# Fitting a helical minibinder to a fungal hypersensitive response-inducing protein

The target, a hypersensitive response-inducing protein from leotiomyceta: MQFSIILALAASASAATLQRRQAQTYPIADFSADCIPHSNYCSHSYNFTVNSDPSLSPSHCSAFVQGPDQLPAVEEGTCSDNVGYTWSIEPTSDGGLDFAIWYAFNARSNITYCASIPASQITTETDGTANTQHYTGPKNLTASISECPA

The starting design, a 91-residue minibinder: NPQDYAISDRQYQRYRPVYYMLRRQIEQLGGNRRLVRELDQFGRFMQQALRNGRRGRGRLRRSDDEVDQRFDRFIQRILRLIQQEERRQQQ

Co-folded model of the target and the binder:
């Protein structure tokens, strides 16, 4: 009986291990970046979730910025259900986005995760009166401490 | 001396997510024995600091800034070991 249970746990551990290795970075999920066009401007939105503690529900992070068609920078984005998180988006000259998120665990220090979003994952679509930019890459970002600039 | 460090329940709740962030990374790297041991030591340090705070000890010996510095050192040590293991696995 225990050997059969151990084999079943081993199979479950193998699937969990494979899943963990594929997500070996800080999980940023349901990432979206969109433009909602209006007559004279784009209402840009960024949305994603963060789940660092598996016993807690994910934190929800968003920003809404009005401006021209290009996806905008966000210097100090927030997460409505967890004030410890701050995040940023910086458009790159190549047409991609640099993402960072940090968690302030005390008054002096934070822990930061970063990801580069390539230009190939940003699509421009013409919709009648506007050219809109959208994130069309994987919904889960692979952010890591090792990807942050020194 | 772990007896010197005390945190409130609110401080504990603020540090608790860091423990899980570090645990997640260590598990994703395959649970390296040294990293697991360092994580366990951090967990025990947090629990002892919480107990000290609930007893009213420790705060008389260390300021909040000194406590935060000790947590910083512990967390940074684990982060450096994680980064070293990540580099090793990429080679």

The binder lays helices 1 and 3 against a site built around the target's Tyr103, Phe105, Ile111 and Tyr113. Bordering these are target loops carrying Asp53 and Arg108, and a helical turn at Ile145. Every structure and binding outcome here is a prediction, with no experiment behind it. Each candidate is compared with the baseline, the best design up to that point.

## Helix 1 and the target's Asn106

Is a candidate with tryptophan in place of the binder's Tyr15 predicted to bind tighter or looser than the baseline? Looser. Tyr15, in helix 1, rests against target Phe105 and Asn106 and hydrogen-bonds to the latter. Tryptophan keeps only Phe105, the binder shifts, and its Asp72 also loses a bond to Asn106. The bulkier ring, with no hydroxyl, seems a poor match for this polar edge.

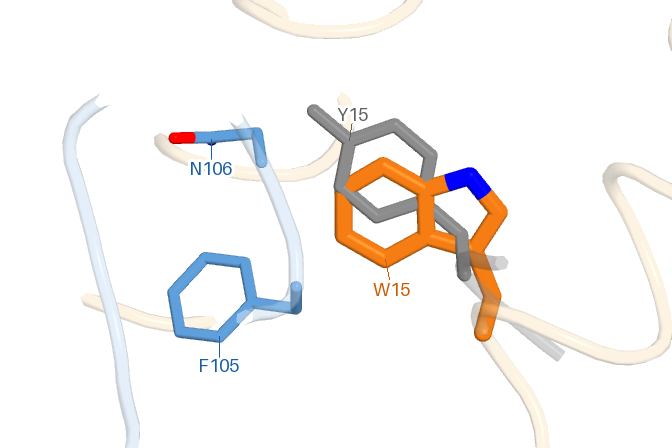
Tryptophan in place of Tyr15 near Phe105 and Asn106, with the old side chain gray, the new one orange and target residues blue. Dashes in these pictures mark polar contacts in a single prediction; the text follows the consensus of the predictions, so the two can differ.

Does glycine in place of the binder's Arg24 improve predicted binding? Yes, and it becomes the baseline. Arginine lies against target Pro27, whereas glycine just grazes Thr25. Nearby, binder Tyr20 gains contact with target Ser52. Removing a long side chain may let helix 1 settle, though the contacts offer no clear explanation.

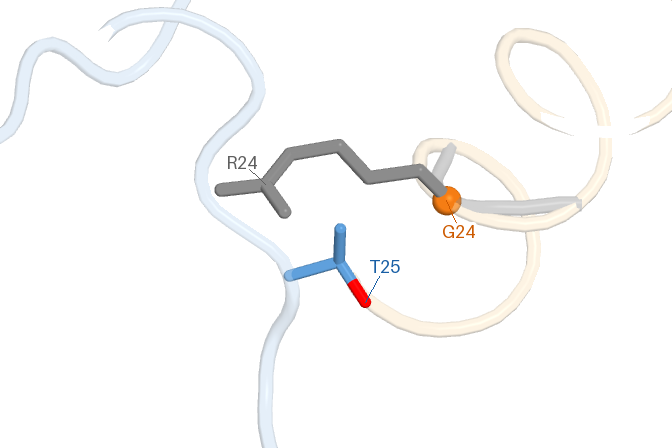
Glycine in place of Arg24 near target Thr25, with the old binder laid onto the new pose.

With glutamine in place of the binder's Asp72, does the model hold the target more tightly or more loosely? More loosely. From helix 3, aspartate hydrogen-bonds to target Asn106 and Ser109. Glutamine keeps only Ser109, the pose moves, and binder Gln25 leaves target Tyr113. The longer side chain may be awkward to accommodate here.

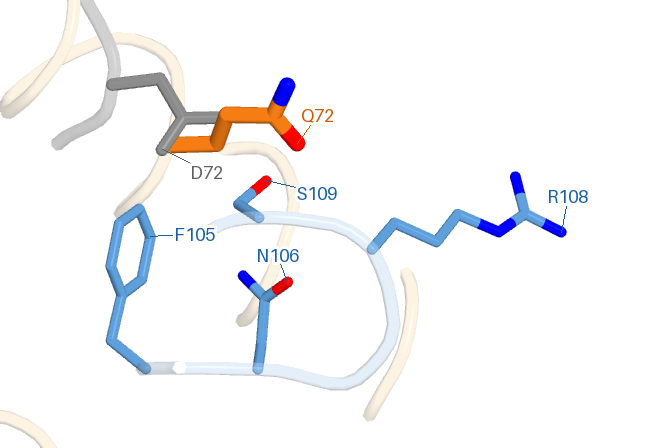
Glutamine in place of Asp72, with target Phe105, Asn106, Arg108 and Ser109.

## The target's Ile145 and aromatic patch

Do arginine in place of the binder's Gln83 and serine in place of Glu86 make a tighter or looser predicted binder? Tighter, and both mutations are kept. Near the end of helix 3, Gln83 has no lasting contact, but arginine leans on target Ile145, probably through its hydrocarbon stem. Serine preserves glutamate's hydrogen bond to target Ser146. Binder Gln25 also gains bonds to the backbone of target Ala143 and Ile145. The credit belongs to the pair.

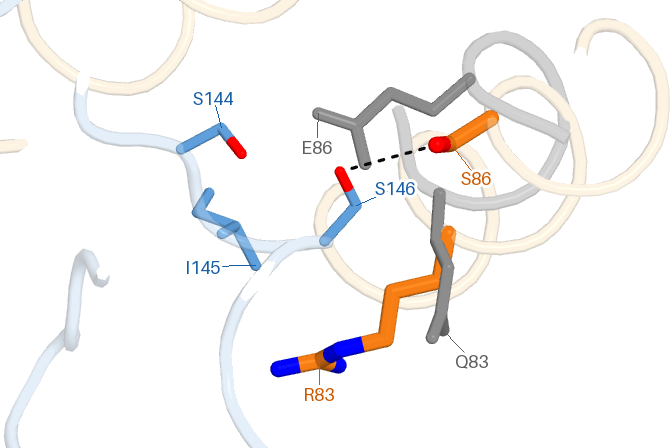
Arginine in place of Gln83 and serine in place of Glu86, with target Ser144, Ile145 and Ser146.

Is it an improvement to put phenylalanine in place of the binder's Arg14 and tyrosine in place of Met21? No, predicted binding falls. Phenylalanine keeps the backbone bond to target Tyr103 but loses arginine's contacts with Phe105. Methionine nestles among target Tyr26, Ser52, Tyr85, Tyr103, Ile111 and Tyr113, while tyrosine reaches only Ile111 and Tyr113. A rigid ring may fit this hollow badly, but either mutation could be responsible.

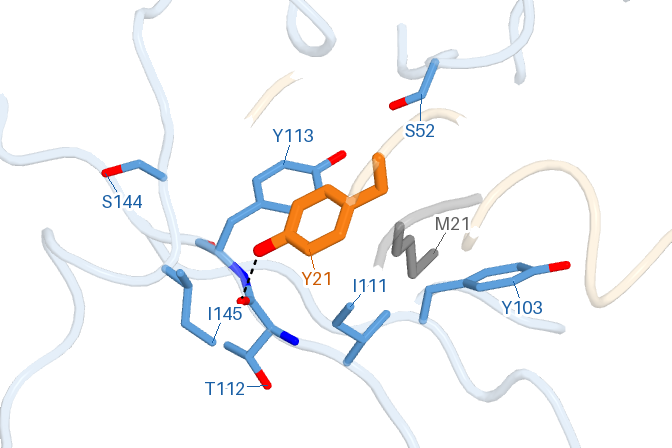
Tyrosine in place of Met21, with target residues including Ser52, Tyr103, Ile111 and Tyr113.

With tryptophan in place of the binder's Tyr15 and glutamate in place of Val18, is binding expected to be tighter or looser? Far looser, and the candidate cannot be placed reliably on the target. In the baseline, Tyr15 bonds to target Asn106, and Val18 sits against Tyr103, Phe105 and Ile111. Burying a charge in that greasy patch is probably costly, although the tryptophan has already proved unfavorable alone.

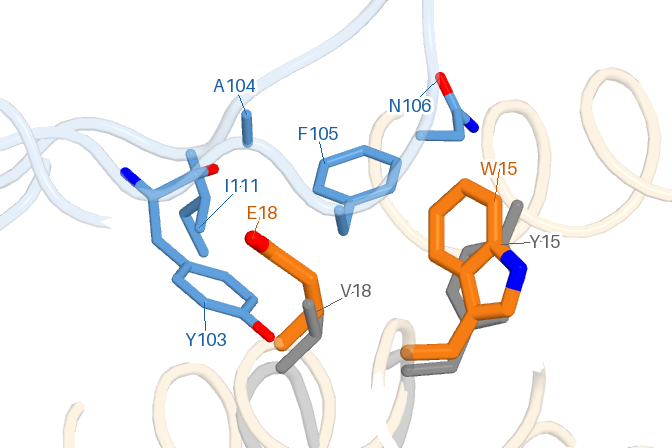
Tryptophan in place of Tyr15 and glutamate in place of Val18, laid onto the earlier pose near target Tyr103, Phe105, Asn106 and Ile111.

Does valine in place of the binder's Ile82 tighten or loosen predicted binding? Neither, so the baseline stands. Isoleucine only brushes target Ile145, and the shorter valine makes no persistent contact. Such a marginal touch apparently contributes little.

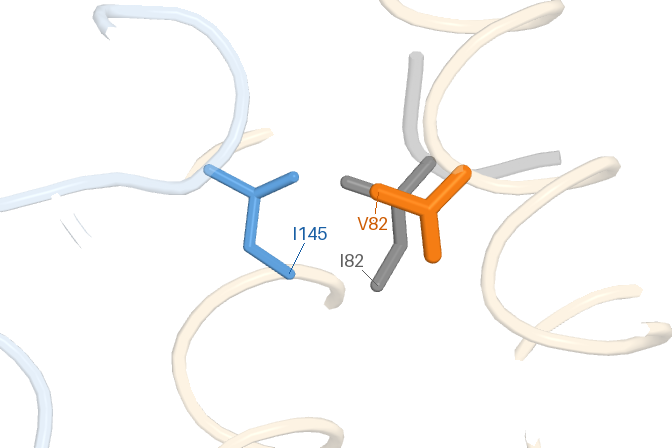
Valine in place of Ile82, near target Ile145.

Does leucine in place of the binder's Met21 count as an improvement? Yes, predicted binding strengthens, and leucine is carried forward. It touches target Pro27, Ser52 and Tyr113, a narrower spread than methionine's, while binder Asp68 and Gln69 gain contact with target Arg108. Leucine is hydrophobic, less flexible and comfortable in a helix, so fit may matter more here than reach.

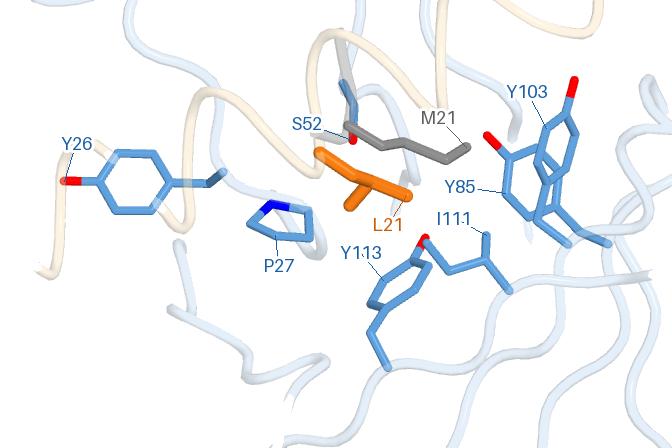
Leucine in place of Met21, with target residues including Pro27, Ser52, Tyr103, Ile111 and Tyr113.

## The face of helix 3, helix 2 and the target's Asp53 loop

With alanine in place of both the binder's Asp72 and Leu79, is the predicted grip tighter or looser? Tighter, giving a new baseline. Asp72 gives up hydrogen bonds to target Asn106 and Ser109 and a salt bridge to Arg108, and its replacement rests on Phe105. Ala79 still touches target Ile145, as leucine does. Small, helix-friendly side chains may let helix 3 sit more snugly, though neither mutation is tested alone.

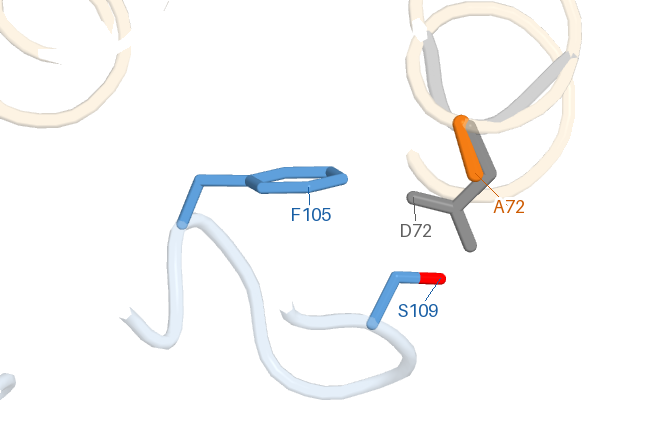
Alanine in place of Asp72 near target Phe105 and Ser109, with the old binder laid onto the new pose.

Is valine in place of the binder's Arg44 predicted to bind tighter or looser? Neither, and it is not adopted. This position is in helix 2, where neither side chain keeps in touch with the target.

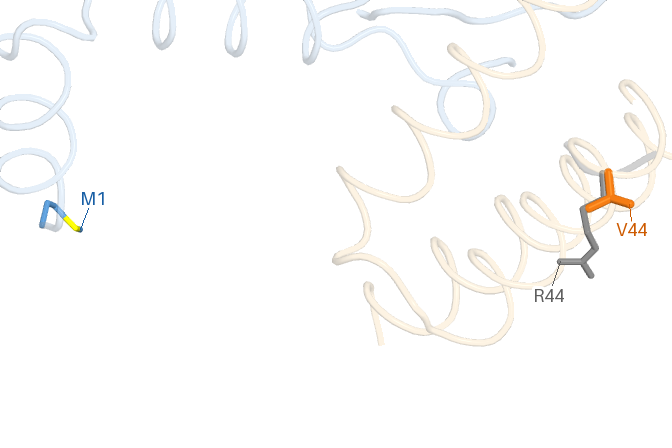
Valine in place of Arg44, with target Met1.

Do histidine in place of the binder's Arg16 and lysine in place of Ala79 improve matters? No, predicted binding drops sharply. Arginine's salt bridge to target Asp53 becomes a hydrogen bond from histidine. Lysine still touches target Ile145, but brings bulk and charge to a hydrophobic contact. The binder shifts, and its Tyr15 stops resting on target Asn106. Either mutation, or both, could explain the loss.

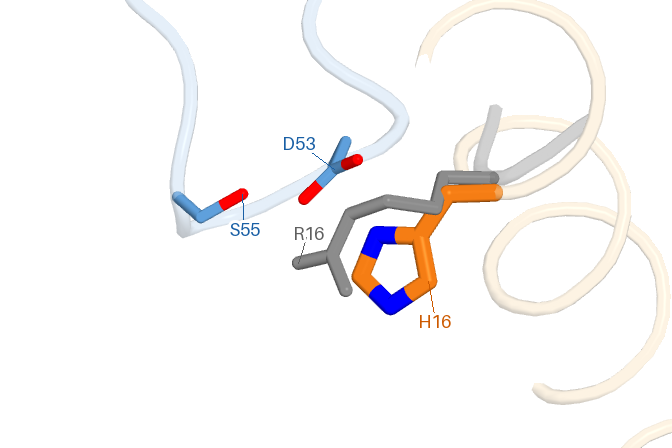
Histidine in place of Arg16, with target Asp53 and Ser55.

With glycine in place of the binder's Arg14 and valine in place of Tyr20, does the model bind more tightly or more loosely? About as well, so the baseline stays. Glycine retains the backbone bond to target Tyr103, which needs no side chain. Tyrosine covers target Ser52, Asp53 and Pro54, while valine meets Asp53 and Leu56. In the shifted pose, binder Arg23 takes over from Arg16 in pairing with Asp53, which may compensate.

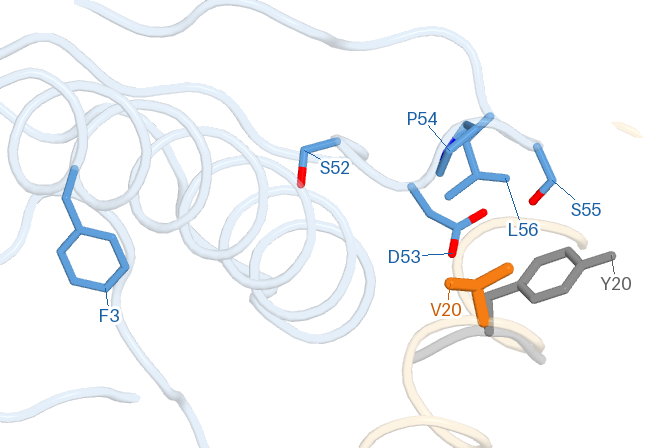
Valine in place of Tyr20, with target residues including Ser52, Asp53, Pro54 and Leu56.

## The target's Arg108 and the middle of helix 1

Does arginine in place of the binder's Gln69 give tighter or looser predicted binding? Neither, and glutamine stays. Both lie against target Arg108, although arginine brings like charges close together. Water around this loop may soften the repulsion.

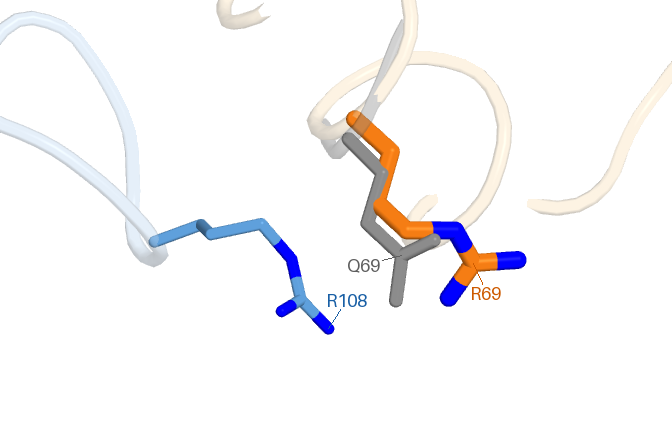
Arginine in place of Gln69, beside target Arg108.

Are alanine in place of the binder's Arg23 and glutamate in place of Asp68 an improvement? No, predicted binding is about level, and neither is kept. Arg23 has no stable partner in the baseline, and alanine only skims the target's Arg20 and Ala23. Glutamate preserves aspartate's packing and backbone hydrogen bond with target Asn106. The pose moves and binder Glu27 pairs with target Arg20, without evident benefit.

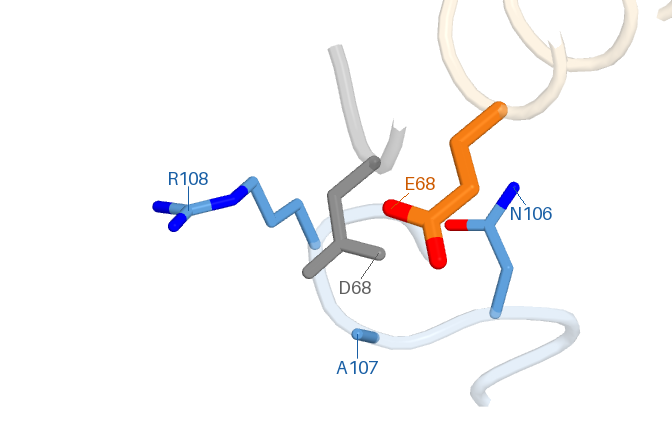
Glutamate in place of Asp68, with target Asn106, Ala107 and Arg108.

With alanine in place of the binder's Leu21 and glutamate in place of Gln69, is the target expected to be held more tightly or more loosely? More loosely, so both are dropped. In this baseline, leucine touches target Ile111 and Tyr113, but alanine reaches only Tyr113. Glutamate loses glutamine's contact with target Arg108 despite their opposite charges. An underfilled hollow at position 21 is a plausible cause, though not an isolated one.

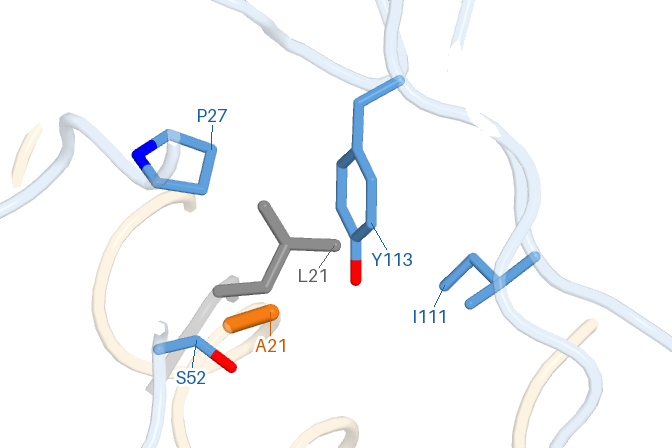
Alanine in place of Leu21, with target Pro27, Ser52, Ile111 and Tyr113.

Is serine in place of the binder's Gln28 a tighter or looser predicted binder? Neither, and the baseline remains. Glutamine rests on target Thr142, whereas serine has no consistent partner and the pose shifts. This contact at the rim appears dispensable.

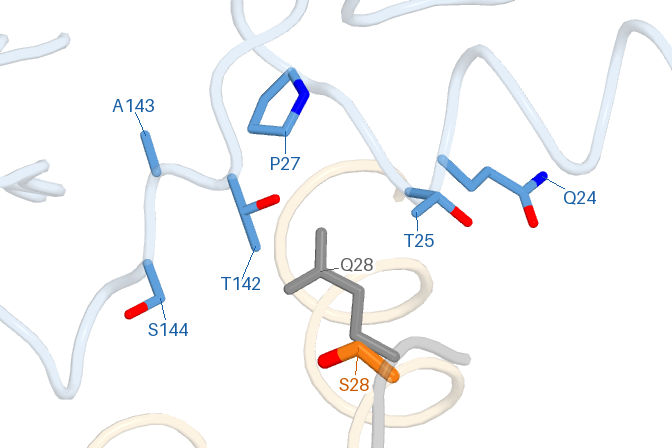
Serine in place of Gln28, with target residues including Thr25, Pro27 and Thr142.

## The whole interface

The best design carries Leu21, Gly24, Ala72, Ala79, Arg83 and Ser86. It is predicted to bind far better than the start, with a confidently modelled interface.

Its sequence: NPQDYAISDRQYQRYRPVYYLLRGQIEQLGGNRRLVRELDQFGRFMQQALRNGRRGRGRLRRSDDEVDQRFARFIQRIARLIRQESRRQQQ

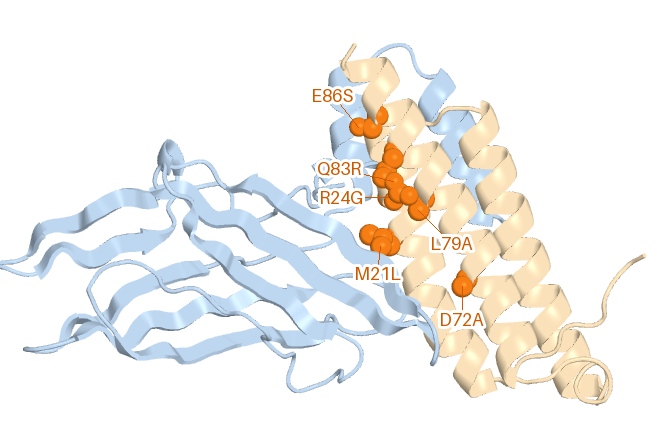
The final complex, with the target pale blue, the binder pale orange and side chains that differ from the start as orange spheres.

The predictions favor a hydrophobic center of modest side chains. The binder's Pro17, Val18, Leu21 and Ile75 cover the target's Tyr103, Phe105, Ile111 and Tyr113, and leucine beats methionine at 21. Glycine is preferred over arginine at 24. On helix 3, the models favor paired alanines at 72 and 79, facing target Phe105 and Ile145, along with the Arg83 and Ser86 pair at the Ile145 turn.

Around this center, the favored design has polar anchors: binder Tyr15 bonds to target Asn106, Gln25 to the backbone of Ala143 and Ile145, and arginines and aspartates pair up, binder Arg16 with target Asp53 and binder Asp65 with target Arg108. Binder positions 28, 44 and 82 tolerate the mutations tried.

The predictions argue against tryptophan at 15 and glutamine at 72. On the less certain evidence of paired mutations, they also discourage charge at 18 or 79, histidine at 16, and either tyrosine or alanine at 21.